Tuning a nanobody against an Anaerovibrio helix-turn-helix protein

A histidine, at the start of a short loop between two helices, is the landmark of the site considered here. The target is a helix-turn-helix protein from Anaerovibrio, possibly one domain of it, and the binder is a nanobody. Every structure here is predicted, and every judgment of binding comes from those predictions, not from measurement.

Target sequence: MSVFSSLIKECRLNQKLSIRSAATLIGISYTYLNNLEKGLDKSTGTINKPTPETLKLISSAYHLEYSYLLELWGYLAKSDLEVSPKVQELLTTCKGFTDKDIDLVIEFAKYLLWKNSKET

Starting binder: QVQLVESGGGLVQAGGSLRLSCAASGRTIRGLRVGWFRQAQGKEREFVATINWSGRSIYYTNSVKGRFTISRDDATNTVYLQMNSLKPEDTAIYYCAAGGGTIYSSYYKEEEYNYWGQGTQVTVSS

In silico complex, binder last:
Amino acid sequence: MSVFSSLIKECRLNQKLSIRSAATLIGISYTYLNNLEKGLDKSTGTINKPTPETLKLISSAYHLEYSYLLELWGYLAKSDLEVSPKVQELLTTCKGFTDKDIDLVIEFAKYLLWKNSKET
Amino acid sequence: QVQLVESGGGLVQAGGSLRLSCAASGRTIRGLRVGWFRQAQGKEREFVATINWSGRSIYYTNSVKGRFTISRDDATNTVYLQMNSLKPEDTAIYYCAAGGGTIYSSYYKEEEYNYWGQGTQVTVSS
Repeated sequence: MSVFSSLIKECRLNQKLSIRSAATLIGISYTYLNNLEKGLDKSTGTINKPTPETLKLISSAYHLEYSYLLELWGYLAKSDLEVSPKVQELLTTCKGFTDKDIDLVIEFAKYLLWKNSKET
Repeated sequence: QVQLVESGGGLVQAGGSLRLSCAASGRTIRGLRVGWFRQAQGKEREFVATINWSGRSIYYTNSVKGRFTISRDDATNTVYLQMNSLKPEDTAIYYCAAGGGTIYSSYYKEEEYNYWGQGTQVTVSS
């Protein structure tokens, strides 16, 4: 049983949920959650890699850090982006910006990088 | 569901050290963010320190930076707060808290933490 499969089974049992109740809480099918907990689809001998969207749903339902679930499935080379809280606030603020707005933010960030390199 | 129990509090003279422990049970802390908060008598509870699931993202409130160190040991399901160079203003009830599940976490806010301990008293005499 994989680390992920063991973890989500533990989280479900800790909340005293049946697989059906947990699937409803997460927002995925009962069959899909059952397969994830087993860690292997017996008919194919492989497990379908959950999408980042599915991992978000599990993260919210079980109060797990999303970046941890992404790491377990190899989605993170760069979301071990241990970004500071200020950088996270910036990302939230920019959600909904147009590409043009984002271009302006990037331009100012490049200016700061240049400025800071001159001042050392 | 997740039970958090703090220990290691007590009375200590200014300049001294204490190590707080937060033992978790019912569920592994793997994949959880764990933080420490404190509440002095007559004041609002305030953020002290936090450590993410990997142990690489660590933040401190300014007043404890350089004096306090947060660490985690997932094998023993425990988080620690090493408190050095203690001052009378560090006197408070210290709470352990654990959480996750938001995409845009504000780690200094209490509502980002889903599970809370009962607290342990730390008293620093002059």

Numbering runs sequentially along each chain, not by an antibody scheme. Of the binder's three loops, CDR1 initially meets target E10, C11, N14 and E65. CDR2 lies against target E65, S67, Y68, E71 and E82, and CDR3 reaches target L64, P85, Q88 and the histidine, H63. Each trial is compared with the best design so far, called the working design.

Trial 1 changes the binder by N114L, and predicted binding is impaired. Both side chains at this CDR3 position rest against target H63, but leucine has no polar group to offer the ring. Neighboring binder Y115 also loses its contact with H63, which may contribute.

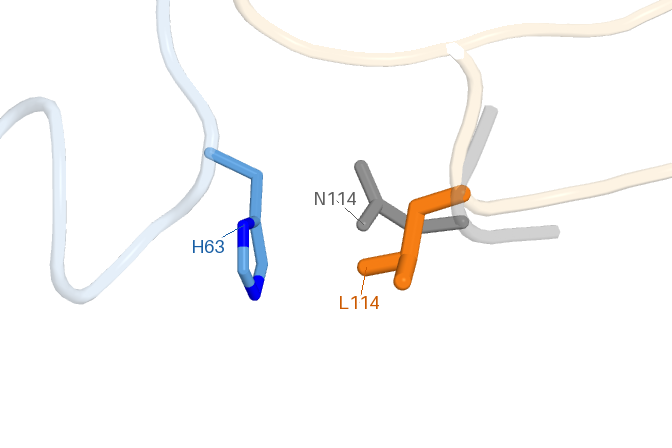
N114L beside target H63, with the old side chain gray, the new one orange and the target blue. Only one of the repeated predictions is pictured each time, with dashes for its possible hydrogen bonds; the text follows the consensus of the predictions, so the two can differ.

In trial 2, predicted binding after L32M and G100V is sharply reduced. Binder L32 in CDR1 and G100 in CDR3 only graze the target's H63 loop, and the variant cannot be placed reliably. Valine may crowd that loop, but this pair does not separate the two effects.

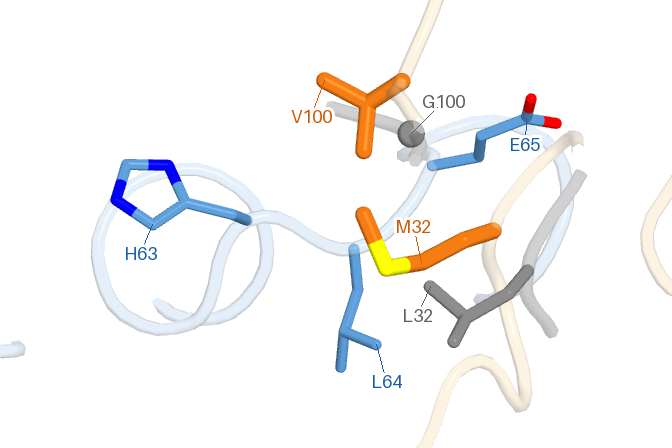
L32M and G100V with target H63, L64 and E65.

In trial 3, modelled binding strength for T28Y seems lower than for the working design. Binder T28 lies against target E10 and makes a backbone hydrogen bond with it. With tyrosine the pose becomes uncertain, perhaps because a large ring fits poorly there.

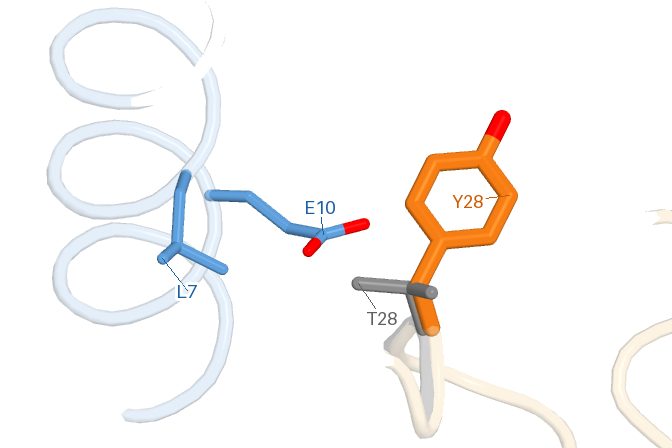
T28Y with target L7 and E10.

In trial 4, predicted affinity after R33K and S57R stands above that of the working design. Binder K33 still touches target E65 but lacks the arginine's salt bridge. In CDR2, R57 keeps the serine's contact with target E82 and adds a salt bridge, while binder I103 gains contact with target Y66. A long, positive side chain plausibly suits this acidic stretch, though neither mutation is tested alone. Both are carried forward.

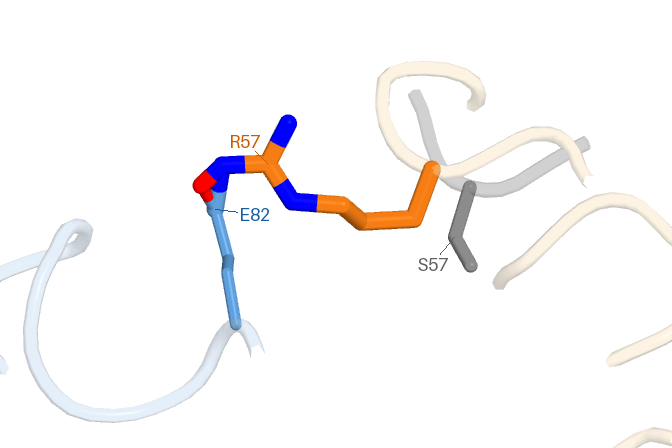
S57R with target E82.

Trial 5 changes the binder by G31A and Y104F, and predicted binding is enhanced. Binder A31 keeps the main-chain hydrogen bond to target E65 and adds packing against L7 and Y68. Binder Y104 only brushes target V83 and Q88, whereas F104 settles against L91 and K95. Both mutations may bury more nonpolar surface. The pose also shifts, costing some CDR1 hydrogen bonds while binder N52 and S54 bond to target D80, so credit cannot be assigned. Both mutations join the working design.

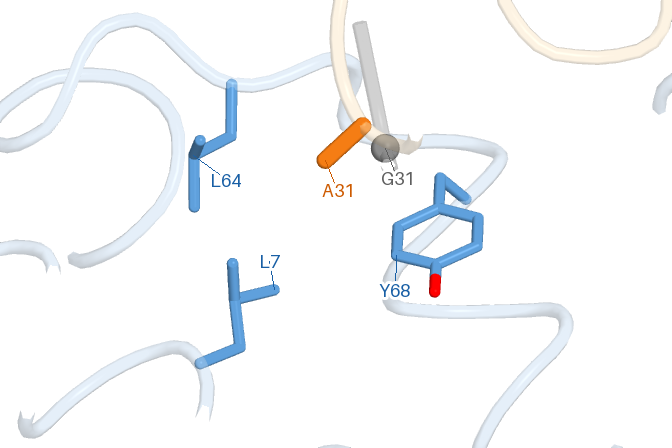
G31A with target L7, L64 and Y68.

In trial 6, computed binding after T102L is reduced. Binder T102 touches target Y66, and leucine keeps that contact while also reaching target K56. However, binder Y59 loses its packing on target Q88, and binder I103 its backbone hydrogen bond to the same residue. Losses elsewhere may outweigh a local gain.

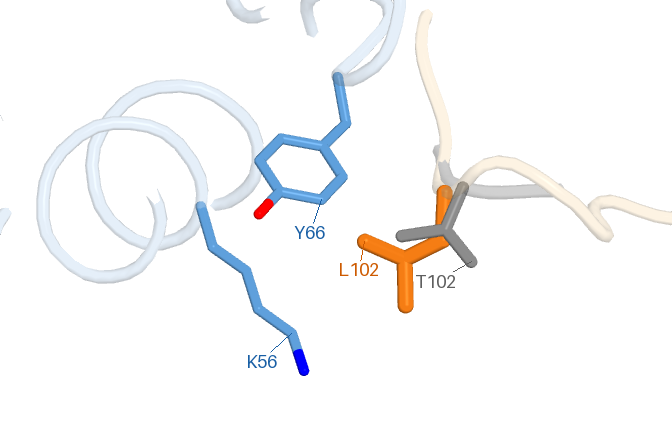
T102L with target K56 and Y66.

In trial 7, predicted binding strength for R27P with A31H seems far lower than for the working design. Binder R27 lies along target C11 and N14, and binder A31 against target L7 and Y68; the variant has no dependable pose. Proline may distort CDR1, histidine may be too large, or both.

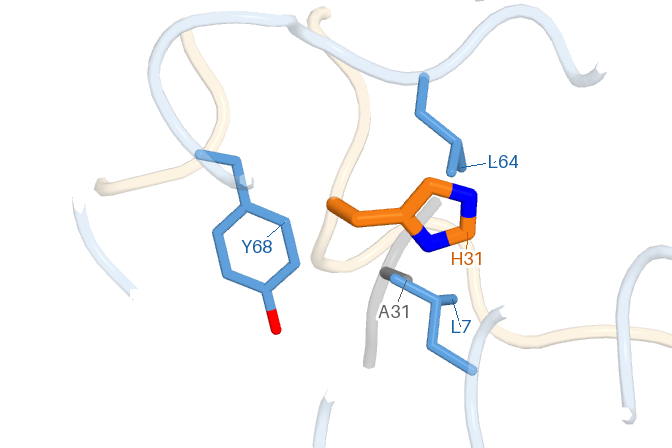
A31H with target L7, L64 and Y68.

In trial 8, expected affinity after G100F stands far below that of the working design. Binder G100 now makes a main-chain hydrogen bond with target H63, and with phenylalanine no convincing complex emerges. Glycine lets backbones approach closely, and a ring probably prevents that.

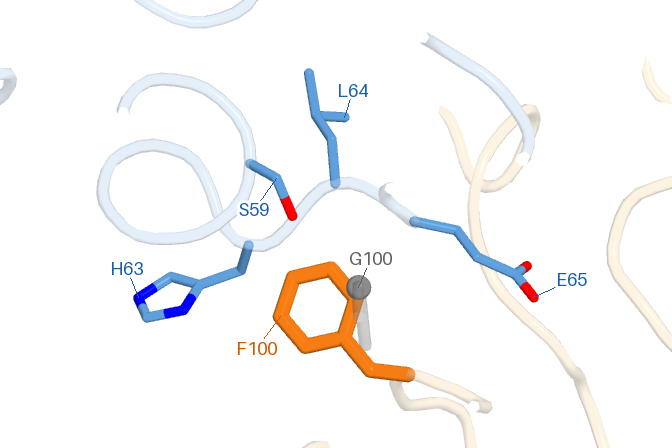
G100F with target S59, H63, L64 and E65.

Trial 9 changes the binder by A31Y and G99R, and predicted binding is severely impaired. Binder A31 already touches target L7 and Y68, while binder G99 skims target H63 and E65. Both replacements add considerable bulk, but with the variant's position unresolved, crowding remains an inference.

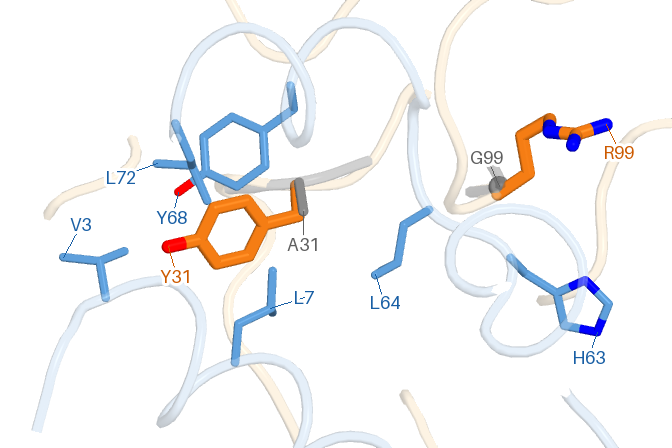
A31Y and G99R laid onto the earlier pose, with target residues including L7, H63, L64 and Y68.

In trial 10, predicted binding after L32Q is improved. Binder Q32 retains the leucine's contact with target L64 and adds a hydrogen bond to the backbone of H63. Binder T28 also regains its backbone bond to target E10. Glutamine seems to suit this spot because its carbon stem can pack while its amide satisfies a polar backbone group. The mutation is kept.

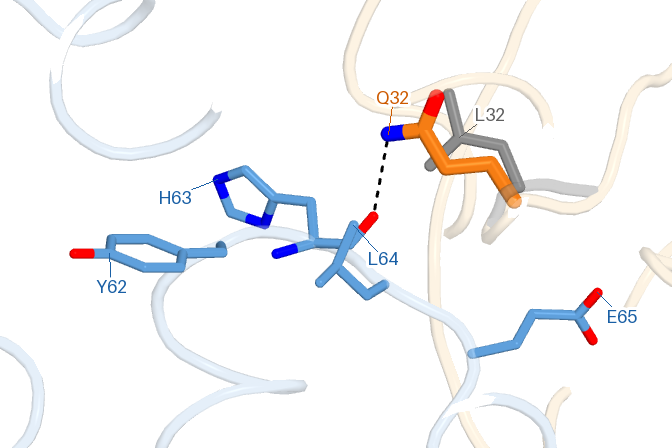
L32Q with target Y62, H63, L64 and E65.

In trial 11, computed binding strength for A31N with E112F seems far lower than for the working design. Binder A31 now nestles among target L7, L64 and Y68, and binder E112 forms a salt bridge with target K95. The variant has no trustworthy pose. Asparagine brings a polar group to a nonpolar patch and phenylalanine removes a complementary charge, so either could be responsible.

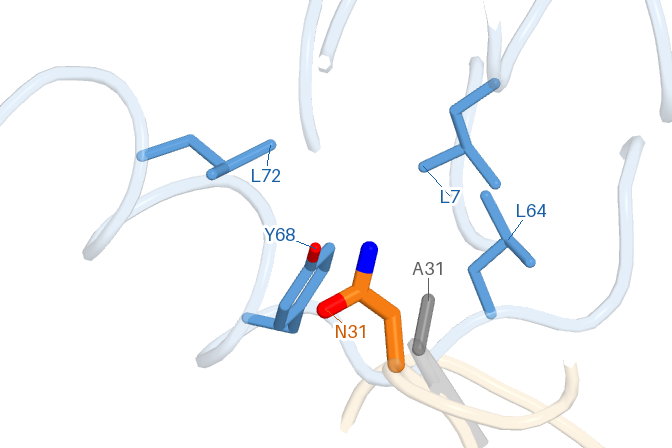
A31N laid onto the earlier pose, with target L7, L64, Y68 and L72.

In trial 12, modelled affinity after A31M and F104L stands far below that of the working design. No clear binding arrangement is found. Methionine is nonpolar but may overfill the alanine's niche, while leucine may not cover target L91 and K95 as the flat ring does.

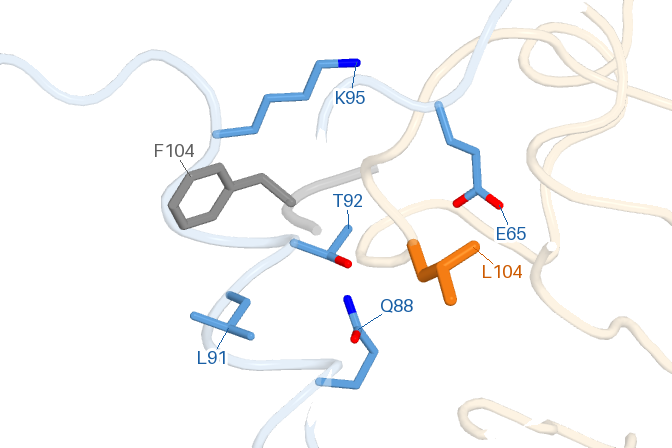
F104L laid onto the earlier pose, with target E65, Q88, L91, T92 and K95.

Trial 13 changes the binder by R30Y, and predicted binding is greatly impaired. Binder R30 makes only glancing contact with target Y68, yet the variant cannot be positioned with confidence. The contacts do not explain this result.

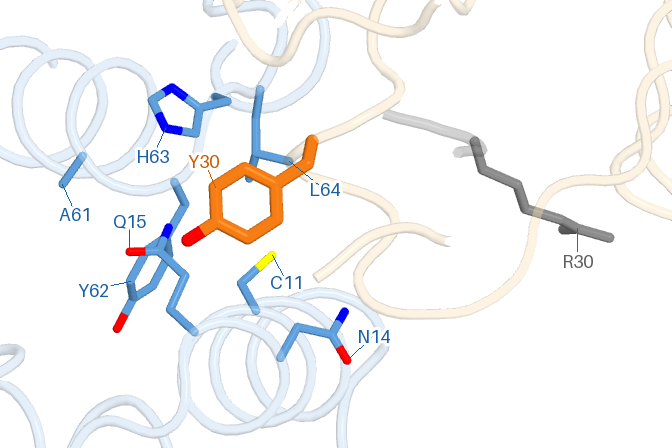
R30Y laid onto the earlier pose, with target residues including C11, N14, Y62 and H63.

In trial 14, expected binding after G101K and Y115D is much reduced. Binder G101 makes main-chain hydrogen bonds with target L64 and Y66, and lysine keeps only the bond to Y66. Binder Y115 rests on target H63, whereas aspartate finds no lasting partner. Binder N52, W53 and S54 also lose their hold on target D80, so the disturbance seems to spread from CDR3 to CDR2.

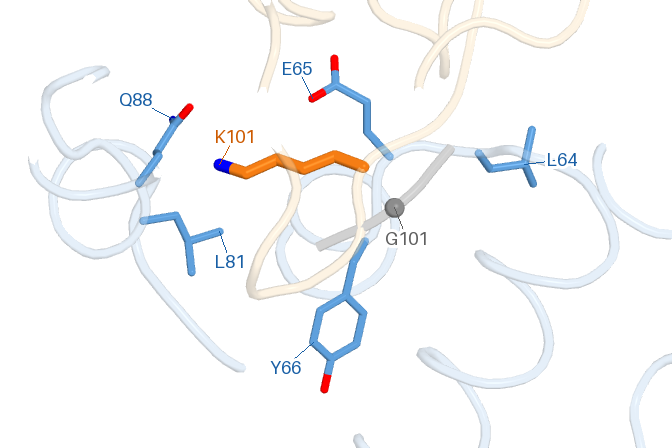
G101K with target L64, E65, Y66, L81 and Q88.

In trial 15, predicted binding strength for G100V seems far lower than for the working design. The glycine's backbone pairing with target H63 gives way to an uncertain pose. Valine alone is thus enough to do harm in this design, and together with G100F it suggests there is little room for a side chain.

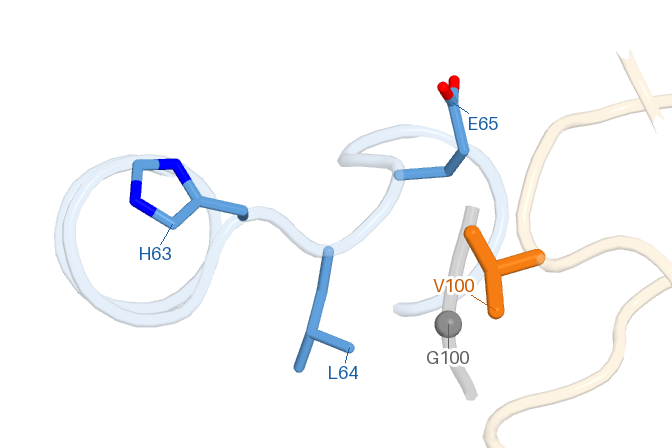
G100V with target H63, L64 and E65.

In trial 16, computed affinity after G101L and F104I stands far below that of the working design. The variant finds no reliable placement. Leucine may obstruct backbone pairing with target L64 and Y66, and branched isoleucine may fit target L91 and K95 less well than phenylalanine.

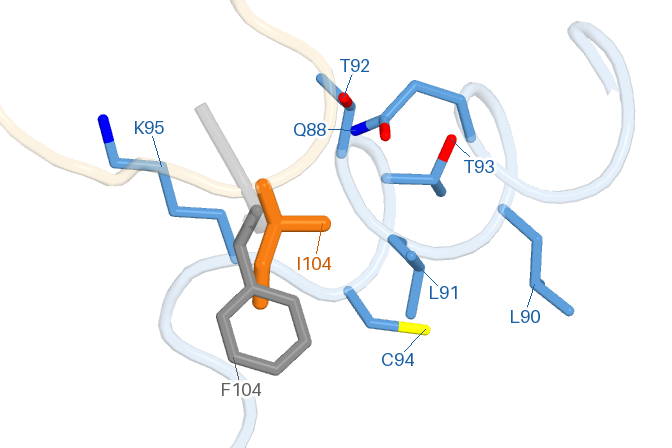
F104I laid onto the earlier pose, with target residues including Q88, L91, T92 and K95.

Trial 17 changes the binder by R27F and Y115W, and predicted binding is strongly impaired. Binder W115 preserves the tyrosine's contact with target H63. Binder F27 loses the backbone hydrogen bond to target E10 and hardly reaches E10 or N14. Binder T28 also lets go of target E10, and binder Q32 of target L64. This suggests a loosened CDR1, though either mutation could cause it.

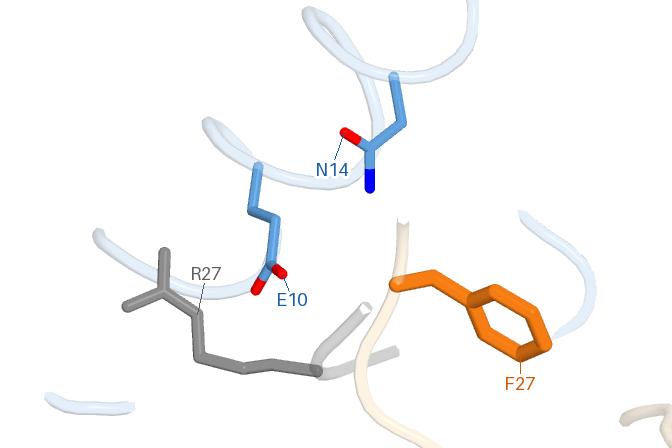
R27F with target E10 and N14, the old binder laid onto the new pose.

In trial 18, modelled binding after A31P and E112D is sharply reduced. The complex is too uncertain to read. Proline lacks an amide hydrogen and constrains the chain, which could break the main-chain bond between binder A31 and target E65. Aspartate keeps the charge of binder E112 but may be too short to reach target K95.

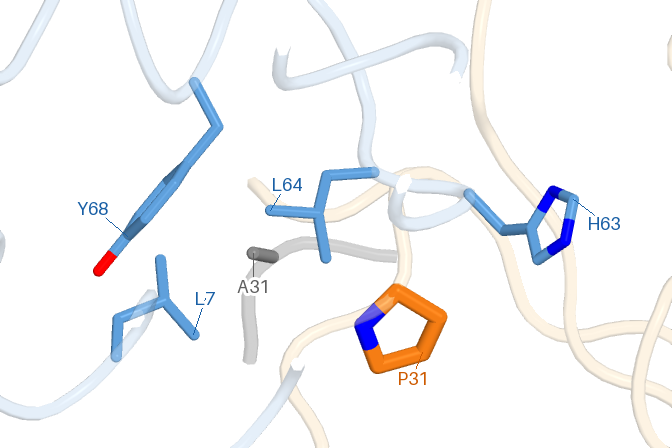
A31P laid onto the earlier pose, with target L7, H63, L64 and Y68.

The best design overall comes from trial 10 and carries G31A, L32Q, R33K, S57R and Y104F. It is predicted to bind far better than the starting binder, with a confidently modelled interface.

Final binder: QVQLVESGGGLVQAGGSLRLSCAASGRTIRAQKVGWFRQAQGKEREFVATINWSGRRIYYTNSVKGRFTISRDDATNTVYLQMNSLKPEDTAIYYCAAGGGTIFSSYYKEEEYNYWGQGTQVTVSS

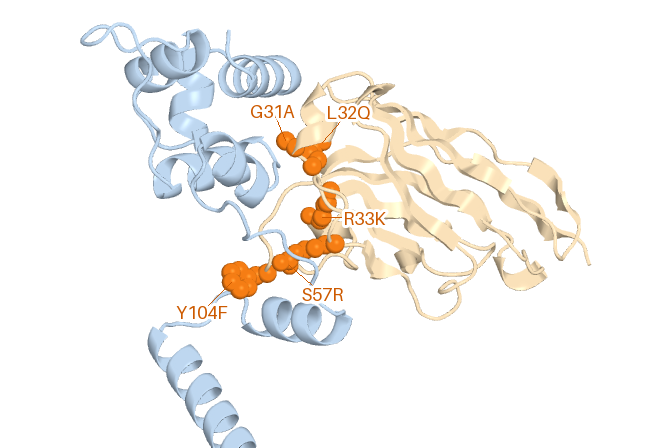
The whole final complex, target pale blue and binder pale orange, with side chains that differ from the start as orange spheres.

The predictions favor a binder that brings its backbone close to the target stretch from H63 to Y66, through binder positions 31, 100 and 101. Glycine is preferred at 100 and probably at 101. Alanine at 31 fits among target L7, L64 and Y68, and every larger replacement fares badly, though always alongside another mutation. Glutamine at binder position 32 usefully combines packing with a hydrogen bond to the target backbone.

Around this center, the favored design sets binder W53 against the target helix bearing Y68, and binder N114 and Y115 against target H63. The target's acidic loop is met by polar binder N52 and S54 and positive R57, whose salt bridge ends up on target D80. Aromatic binder F104 covers target L91 and K95, and acidic binder E112 pairs with that lysine, although no trial isolates position 57, 104 or 112. The predictions argue against adding bulk at the close backbone contacts, placing tyrosine at binder position 28 or 30, and trading polar binder T102 or N114 for leucine.